# Reading a minibinder interface on acyl-coenzyme A thioesterase 13

The starting design is a 74-residue minibinder with a short strand and three helices. It lays that strand alongside a strand of its target, acyl-coenzyme A thioesterase 13 from Petrosaviidae, and rests its helices on the neighbouring surface. All structures and effects on binding described here are computed predictions, with no laboratory measurement behind them.

Target sequence, possibly one domain of the protein: MAKLTGRGSNGGATNEALREWRHHGSKLYDAFTVSGLRVDAIQPGRVLCSFTIPPRLTNASSKRMHGGAVASLVDLVGSAVFFAGGSPKTGVTVEITVSYLDAAHANEEIEIEARVLGIGETTGCVTVEVRRKGTGEVLAHGRITKYLAVSSKL

Starting binder: HVITVRLRFDLSNPIQRKFLEELLRIIEKIYEKYGDSFDTENFSNYLLYSLAYALAIGDIDEAKEVIEYAKEFA

Co-folded model of the target and the binder:
Amino acid sequence: MAKLTGRGSNGGATNEALREWRHHGSKLYDAFTVSGLRVDAIQPGRVLCSFTIPPRLTNASSKRMHGGAVASLVDLVGSAVFFAGGSPKTGVTVEITVSYLDAAHANEEIEIEARVLGIGETTGCVTVEVRRKGTGEVLAHGRITKYLAVSSKL
Amino acid sequence: HVITVRLRFDLSNPIQRKFLEELLRIIEKIYEKYGDSFDTENFSNYLLYSLAYALAIGDIDEAKEVIEYAKEFA
Repeated sequence: MAKLTGRGSNGGATNEALREWRHHGSKLYDAFTVSGLRVDAIQPGRVLCSFTIPPRLTNASSKRMHGGAVASLVDLVGSAVFFAGGSPKTGVTVEITVSYLDAAHANEEIEIEARVLGIGETTGCVTVEVRRKGTGEVLAHGRITKYLAVSSKL
Repeated sequence: HVITVRLRFDLSNPIQRKFLEELLRIIEKIYEKYGDSFDTENFSNYLLYSLAYALAIGDIDEAKEVIEYAKEFA
């Protein structure tokens, strides 16, 4: 949750540790980072984020955002709303489905909005809508299903 | 055109199974090299989603590129 802000401003001691970590820098952080993901709203059962697409998450020739990068954002923001929607602490993602409606391009600003569809005793479902900011055009739509269990991921 | 993708691997498909098995071996090496961290988990998930997407749209060349990219970090 704190890591969704990407700007490194969440919790004092954690903030300094994150700065040091980035400076001594995992090659992995440089390869894939959601730095620049902003959380615009957190409400029961809803999270809204903004993100400016960095060129490194796009095809160099077409400038189109990679499908895997879109899916990663869907998973990340969708997981955040699931937790914030009153789910038990942990759940295991059992299905992510993404419908790709149009391309997002390098340097465009997008919105990612996640909403809880339902949380039962053993399962939960959330939706994620990816839109071009400004126009509201829907670029992608995701659905995440989780089993509600206290388990270590791995 | 709308493309809908279930981001999951079809383990009954031997081609998909072989790609996933190789990526998981590489990911294990990435965890050994960089440690179990938020960055390692996020990057590993990105690799897995990238492979799943490529296989779902039938782009075997892209699937191979994901594997070669992952090897750069192992």

Binder Ile3, Val5 and Leu7 form backbone hydrogen bonds with target Tyr100, Val98 and Ile96, respectively. From the binder's second helix, Tyr46, Tyr49 and Tyr53 lie along the target helix that includes Gly67 through Asp75. Binder Tyr34, Thr40, Phe43 and Phe73 gather around target Leu28.

Each mutant is made from, and compared with, the parent sequence, meaning the best design so far.

## The binder's helices and the loop after its strand

Y53M ranks lower than the parent sequence. Binder Tyr53, in the second helix, rests against target Gly67 and Tyr100, whereas methionine keeps only the Tyr100 contact. Glycine has no side chain and leaves its backbone exposed, a surface that a flat ring probably covers better than a flexible chain. A new hydrogen bond from binder Glu41 to the backbone of target Met1 does not appear to compensate, and Tyr53 stays.

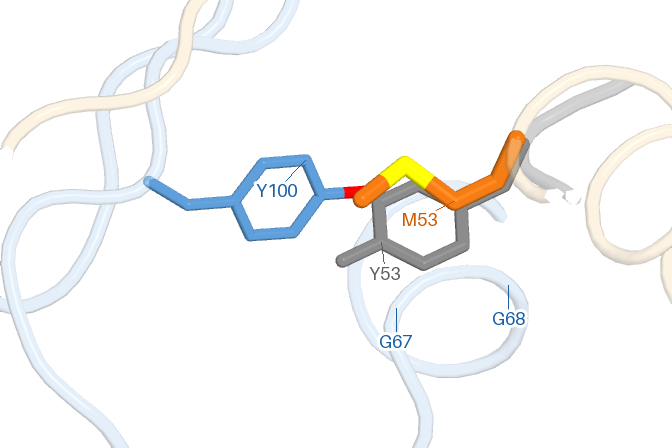
Y53M beside target Gly67, Gly68 and Tyr100, with the old side chain in gray, the new one in orange and target residues in blue. Only one of the repeated predictions is pictured each time, with dashes for its possible hydrogen bonds; the description keeps to bonds found in a majority of the models.

L7F and F38E, made together, give a predicted gain. In the loop just after the binder's strand, Leu7 touches target Ala71 and Ile96. Phenylalanine keeps these contacts and the backbone bond to Ile96, and also reaches Val98 and Tyr100. In the second helix, Glu38 gives up the contact that Phe38 makes with target Trp21. Fuller hydrophobic packing at position 7 is a plausible cause, although this mutant alone cannot separate the two changes. Both enter the parent sequence.

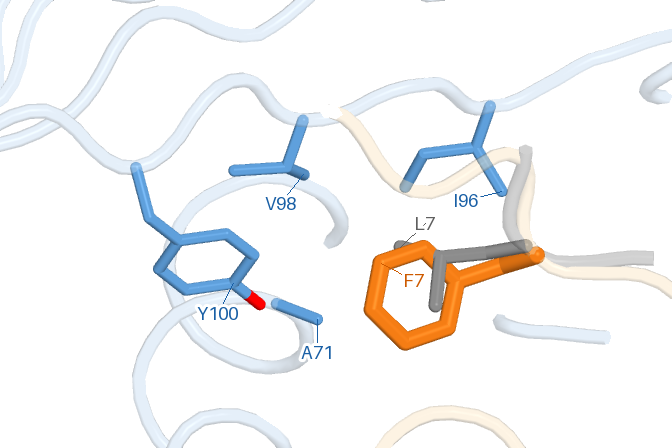
L7F among target Ala71, Ile96, Val98 and Tyr100.

With Y46M, predicted binding is much weaker. Binder Tyr46, in the second helix, lies against target Phe32, Gly68 and Ala69. Methionine still meets Phe32 but trades the other two for Ser72. As at position 53, a broad ring seems to suit a surface made of very small residues. Tyr46 is retained.

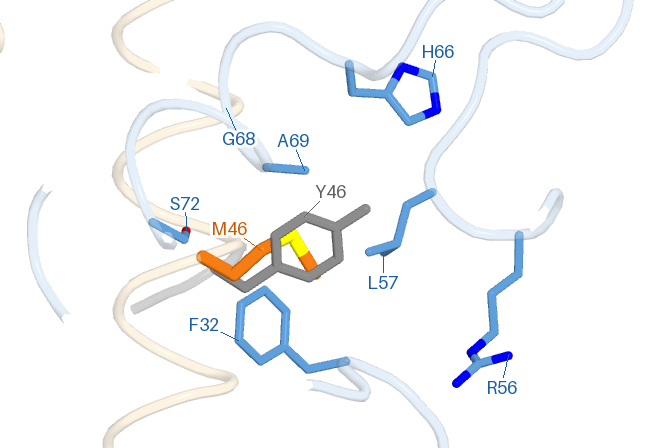
Y46M with target Phe32, Gly68, Ala69, Ser72 and neighbouring residues.

Y34I leaves predicted affinity about the same. Tyr34, in the binder's first helix, touches target Leu28, while the shorter isoleucine finds no lasting partner. The binder also shifts on the target, so that its Asn42 loses target Phe32 and its Phe43 and Phe73 lose target Ala31. Why these losses cost so little is unclear. The change is not adopted.

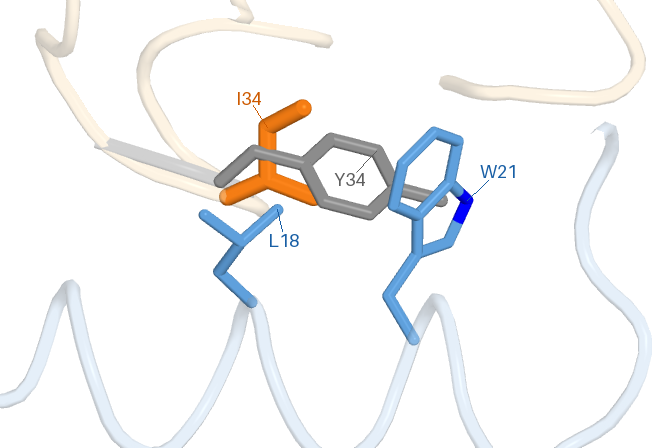
Y34I near target Leu18 and Trp21, with the old binder superimposed on the new pose.

## The N-terminal segment and the second helix

H1Q ranks higher and becomes the parent sequence. At the binder's N-terminus, histidine only grazes target Tyr100 and Leu101, and glutamine only grazes Tyr100. Neither polar side chain has a firm hold on the target, so the contacts do not explain the gain.

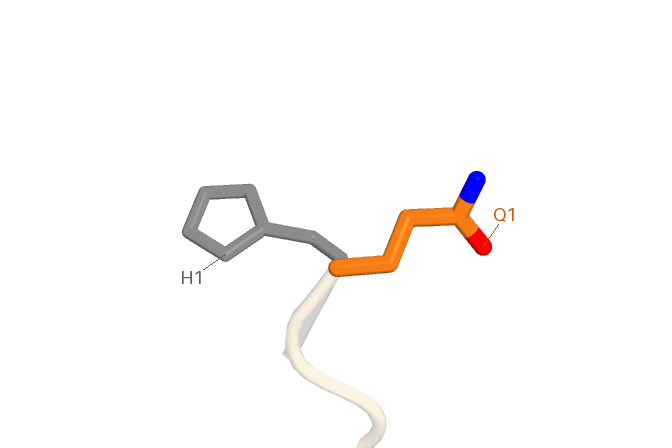
H1Q, with no target residue close enough to be drawn.

For E41Y, predicted affinity is lower. Glu41, in the binder's second helix, merely brushes target Met1, while tyrosine settles against target Lys3. A ring can pack well along a lysine side chain, but the added contact brings no predicted benefit here, and the reason for the loss is not evident. Glu41 stays.

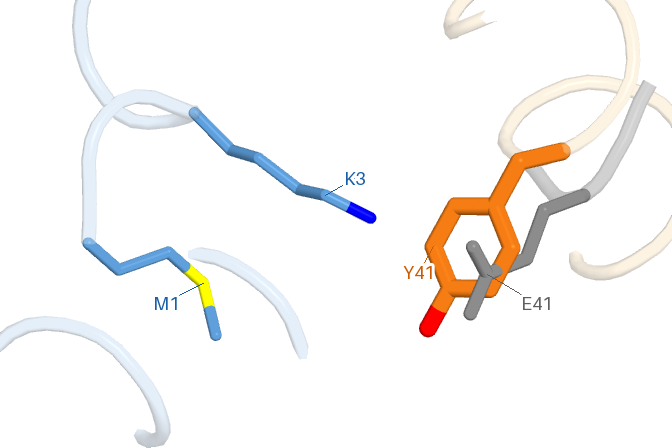
E41Y near target Met1 and Lys3.

F7L produces a large predicted loss. Leucine in the binder's loop keeps the backbone bond to target Ile96 and touches Ala71, Ile96 and Val98, but falls short of Tyr100. Because Glu38 is still present, this reversal isolates position 7 and supports phenylalanine as the source of the earlier paired gain. Its ring probably fills the space between the target's helix and strand more completely. Phe7 remains.

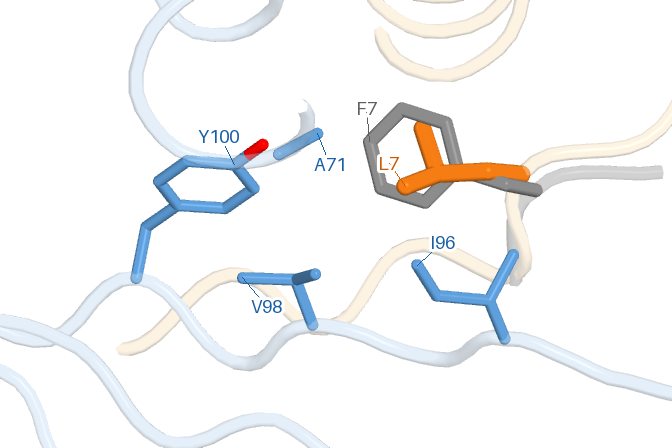
F7L with target Ala71, Ile96, Val98 and Tyr100.

R6D is expected to enhance affinity. Arg6, on the binder's strand, forms a salt bridge with target Glu95 in the starting design, but in the current parent sequence it has only glancing contact with Glu95, Ile96 and Thr97. Aspartate makes a hydrogen bond to Thr97, while placing its negative charge close to that of Glu95. Elsewhere, binder Tyr34 loses a contact with target Lys27. Charge alone would argue against this change, so perhaps a short polar side chain fits here better than a long, mobile one. Asp6 is carried forward.

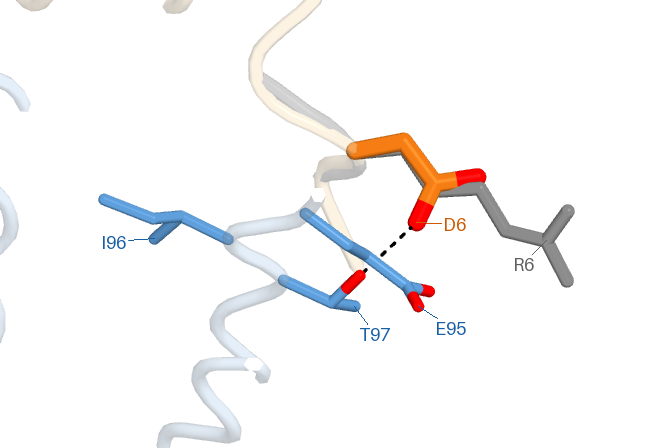
R6D opposite target Glu95, Ile96 and Thr97.

F7I ranks far lower. Isoleucine preserves the backbone bond and the contacts with target Ala71 and Ile96, but reaches neither Val98 nor Tyr100. Binder Tyr49 also loses its contact with target Gly68. Isoleucine and leucine are both hydrophobic, so their shared shortfall suggests that this site needs the size and shape of a ring as well. The parent sequence keeps Phe7.

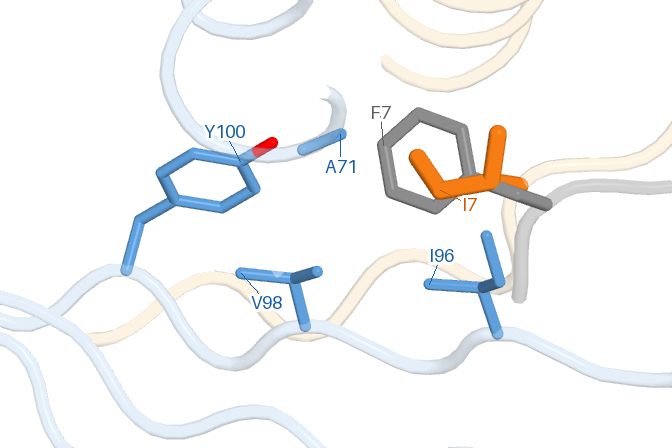
F7I with target Ala71, Ile96, Val98 and Tyr100.

Predicted binding is stronger with A52R, which joins the parent sequence. Neither alanine nor arginine at this position in the binder's second helix makes a sustained contact with the target. Binder Tyr34 regains target Lys27, but that contact was lost in the higher-ranking R6D mutant and is a poor explanation. Any effect of Arg52 is probably indirect.

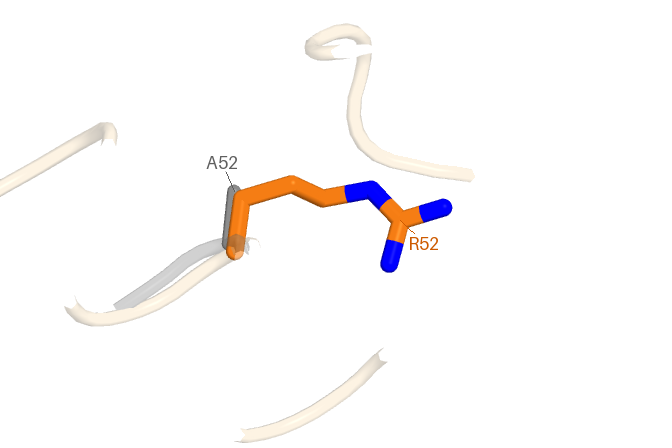
A52R, with no target residue near enough to appear.

## Along the paired strands

V2W makes no appreciable difference to the ranking. Val2, just before the binder's strand, skims target Ser99, Tyr100 and Leu101. The much larger tryptophan lies against Ser99 and Leu101, and binder Ile3 gains a contact with Tyr100. Extra packing at this end of the strand seems to add little, and Val2 stays.

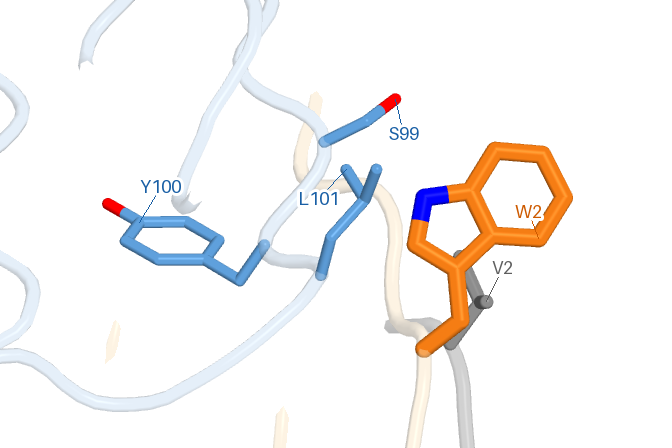
V2W beside target Ser99, Tyr100 and Leu101.

I3V is likewise neutral in predicted affinity. Both residues make the backbone hydrogen bond from the binder's strand to target Tyr100. That bond does not involve the side chain, and both of these branched residues suit a strand, which may be why the shorter one is tolerated. Ile3 is kept.

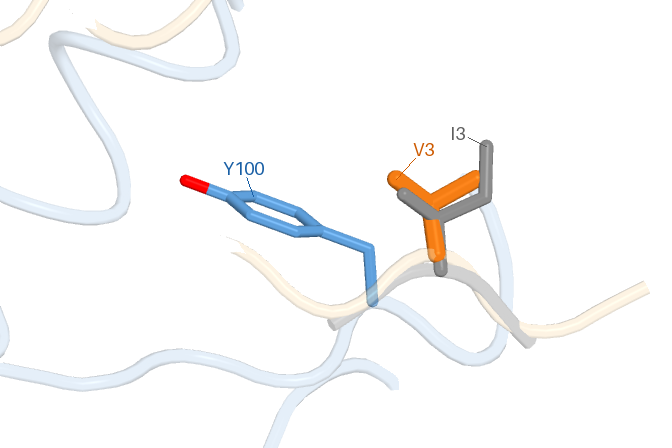
I3V next to target Tyr100.

F7Y ranks about level with the parent sequence. Tyrosine retains the backbone bond to target Ile96 and the packing against Ala71, Ile96 and Val98, and it now meets Tyr100 through a hydrogen bond. Binder Tyr34 again loses target Lys27. Across the residues tried at position 7, the aromatic ones engage Tyr100 and rank well, while the aliphatic ones miss it and rank far lower. The hydroxyl offers no clear advantage, so Phe7 stays.

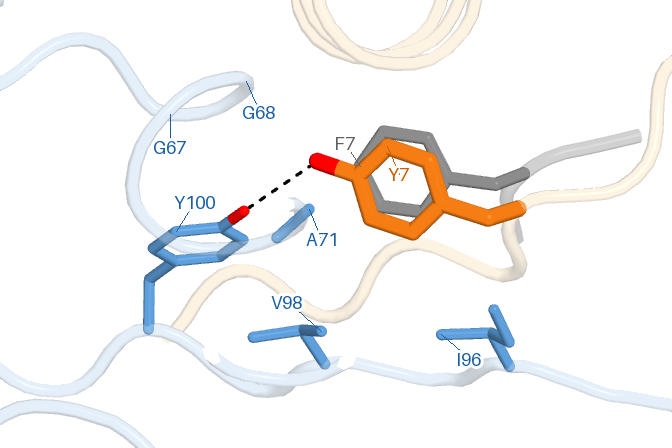
F7Y with target Gly67, Gly68, Ala71, Ile96, Val98 and Tyr100.

V5A is expected to reduce affinity sharply. Val5, on the binder's strand, bonds through its backbone to target Val98 and presses its side chain against Tyr100. Alanine keeps the bond but loses the packing, and the backbone bond between binder Phe7 and target Ile96 disappears too. Valine favors strand geometry more than alanine does, so it may both cover Tyr100 and steady the pairing further along. Val5 is retained.

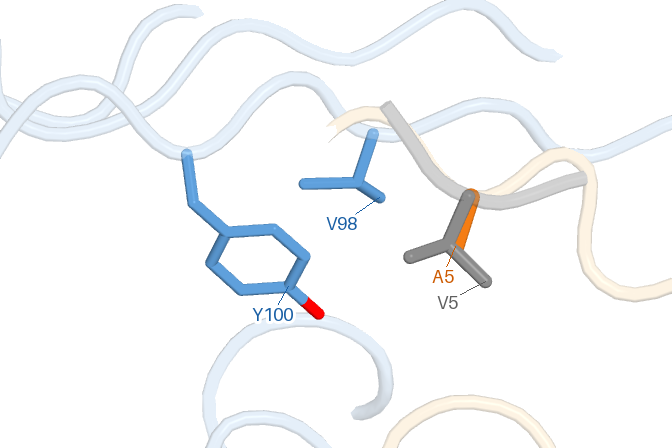
V5A beside target Val98 and Tyr100.

## Helix contacts and strand side chains

Y46F and Y69F together leave predicted binding essentially unchanged. In the binder's second helix, Phe46 covers target Phe32, Gly68 and Ala69 just as tyrosine does. Position 69, in the binder's third helix, has only marginal contact with target Ala31 in either form. Set beside Y46M, this suggests that the ring at position 46 matters and its hydroxyl is dispensable, though the two changes are not tested separately. Neither is adopted.

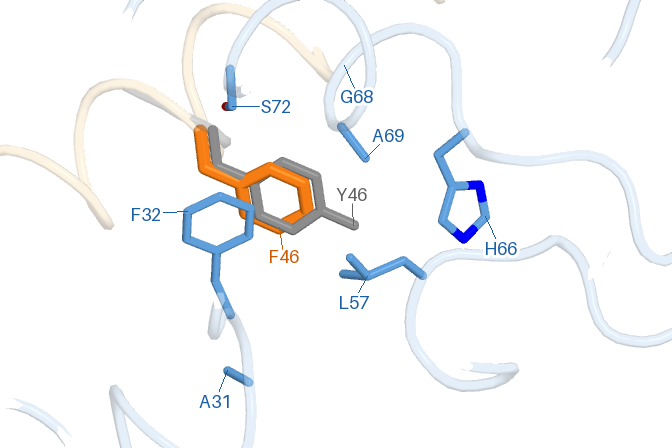
Y46F with target Phe32, Gly68, Ala69 and surrounding residues.

The ranking holds steady with T4N. Thr4, on the binder's strand, both touches target Ser99 and hydrogen-bonds to it. Asparagine keeps the bond without the packing, while binder Asp6 gains a contact with target Thr97. Either small polar residue seems an adequate partner for the serine, and Thr4 stays.

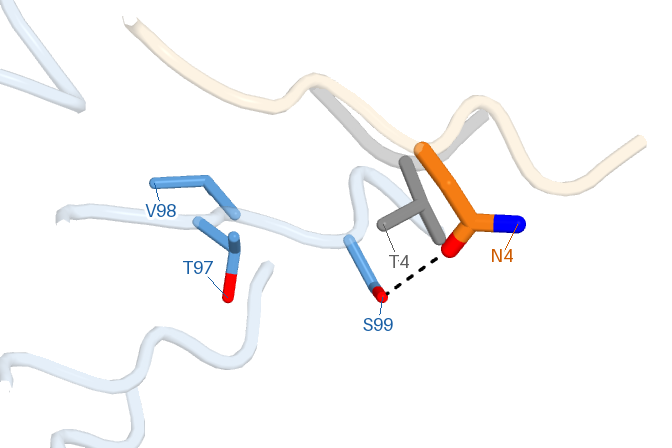
T4N opposite target Thr97, Val98 and Ser99.

I3M combined with D6T gives neither a predicted gain nor a loss. On the binder's strand, Met3 keeps the backbone bond to target Tyr100 and adds side-chain contact with it. Thr6 removes the like-charge pairing with target Glu95, lies against that residue and hydrogen-bonds to Thr97. Binder Arg8 also forms a salt bridge with Glu95, while binder Tyr34 loses target Lys27. Much of this looks favorable, and the contacts do not reveal why it yields no net benefit. The parent sequence is unchanged.

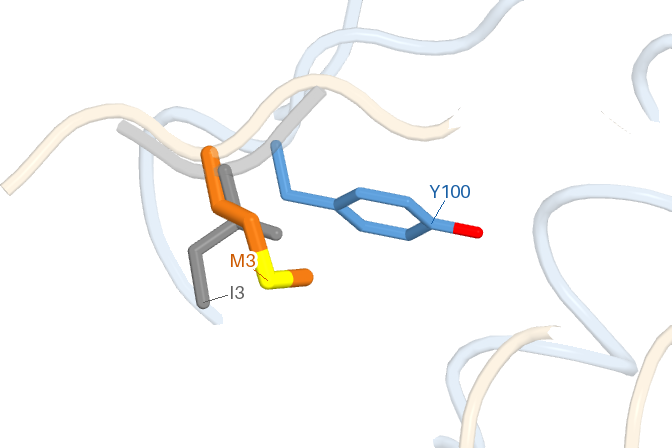
I3M next to target Tyr100.

E72Q has no clear effect on predicted affinity. Glu72, in the binder's third helix, is only loosely in touch with target Lys27, and glutamine makes no persistent contact. Opposite charges at such a loose edge probably contribute little. Glu72 remains.

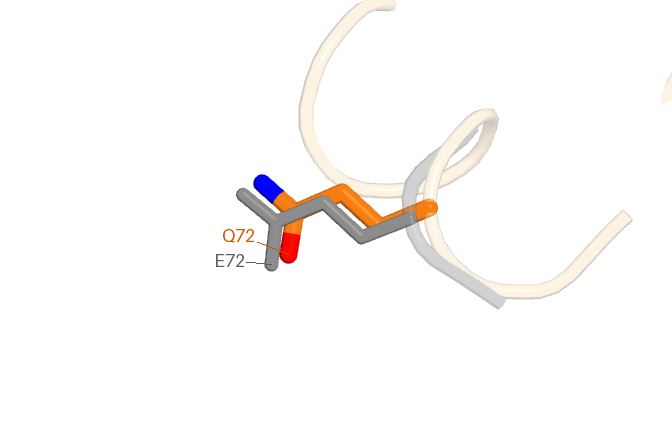
E72Q, with no target residue within drawing range.

D6N ranks about the same as the parent sequence. On the binder's strand, asparagine replaces aspartate's like-charge approach to target Glu95 with hydrogen bonds to Glu95 and Thr97. Since removing the charge does not help, the earlier gain over arginine more plausibly reflects a short polar side chain than a need for negative charge. Asp6 is kept.

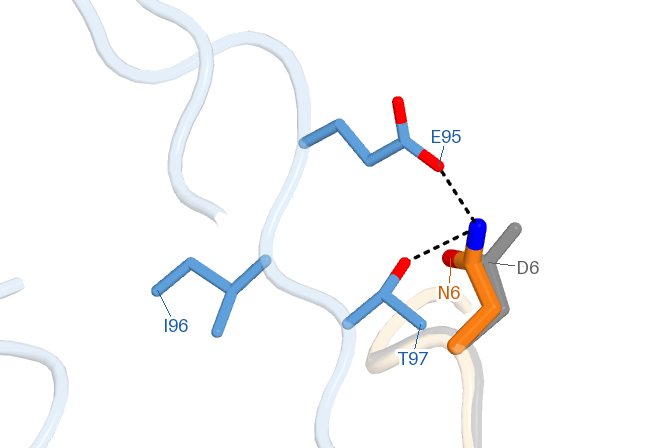
D6N opposite target Glu95, Ile96 and Thr97.

## The whole interface

The best design carries H1Q, R6D, L7F, F38E and A52R. It ranks far higher than the starting design, and its interface is predicted with confidence.

Final binder: QVITVDFRFDLSNPIQRKFLEELLRIIEKIYEKYGDSEDTENFSNYLLYSLRYALAIGDIDEAKEVIEYAKEFA

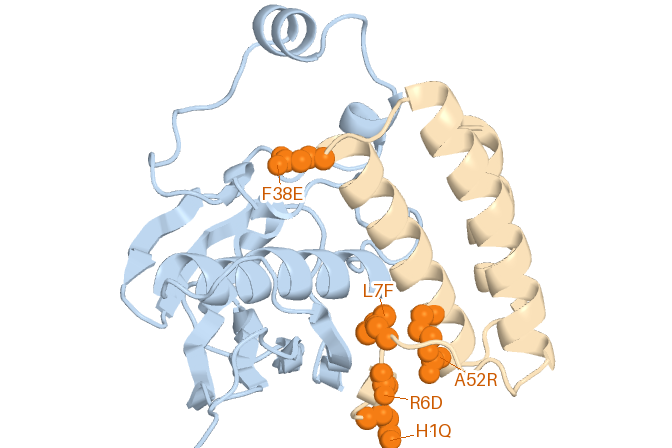
The whole final complex, with the target in pale blue, the binder in pale orange and side chains that differ from the start as orange spheres.

The predictions favor a binder that pairs its backbone with target Ile96, Val98 and Tyr100 and supports that pairing with hydrophobic side chains. Binder position 5 does far better with valine than with alanine. Position 7 calls for an aromatic ring, phenylalanine or tyrosine, that spans from target Ala71 and Ile96 to Val98 and Tyr100. Small polar residues suit binder positions 4 and 6, facing target Ser99 and Thr97.

On the second helix, the predictions favor rings over the target's glycine-rich surface: tyrosine or phenylalanine at position 46, against target Phe32, Gly68 and Ala69, and tyrosine at position 53, against Gly67 and Tyr100. Binder Tyr49 lies between them and hydrogen-bonds to target Asp75, while binder Phe43 and Phe73 cover target Leu28 and Ala31. These three are never varied, so their requirements remain untested. Gln1 and Arg52 are favored for reasons the contacts do not show.

The substitutions to avoid, by these predictions, are leucine or isoleucine at binder position 7, alanine at 5, methionine at 46 or 53, and tyrosine at 41. Added contacts at the margins bring no predicted gain, whereas keeping the central hydrophobic surface well covered is consistently favored.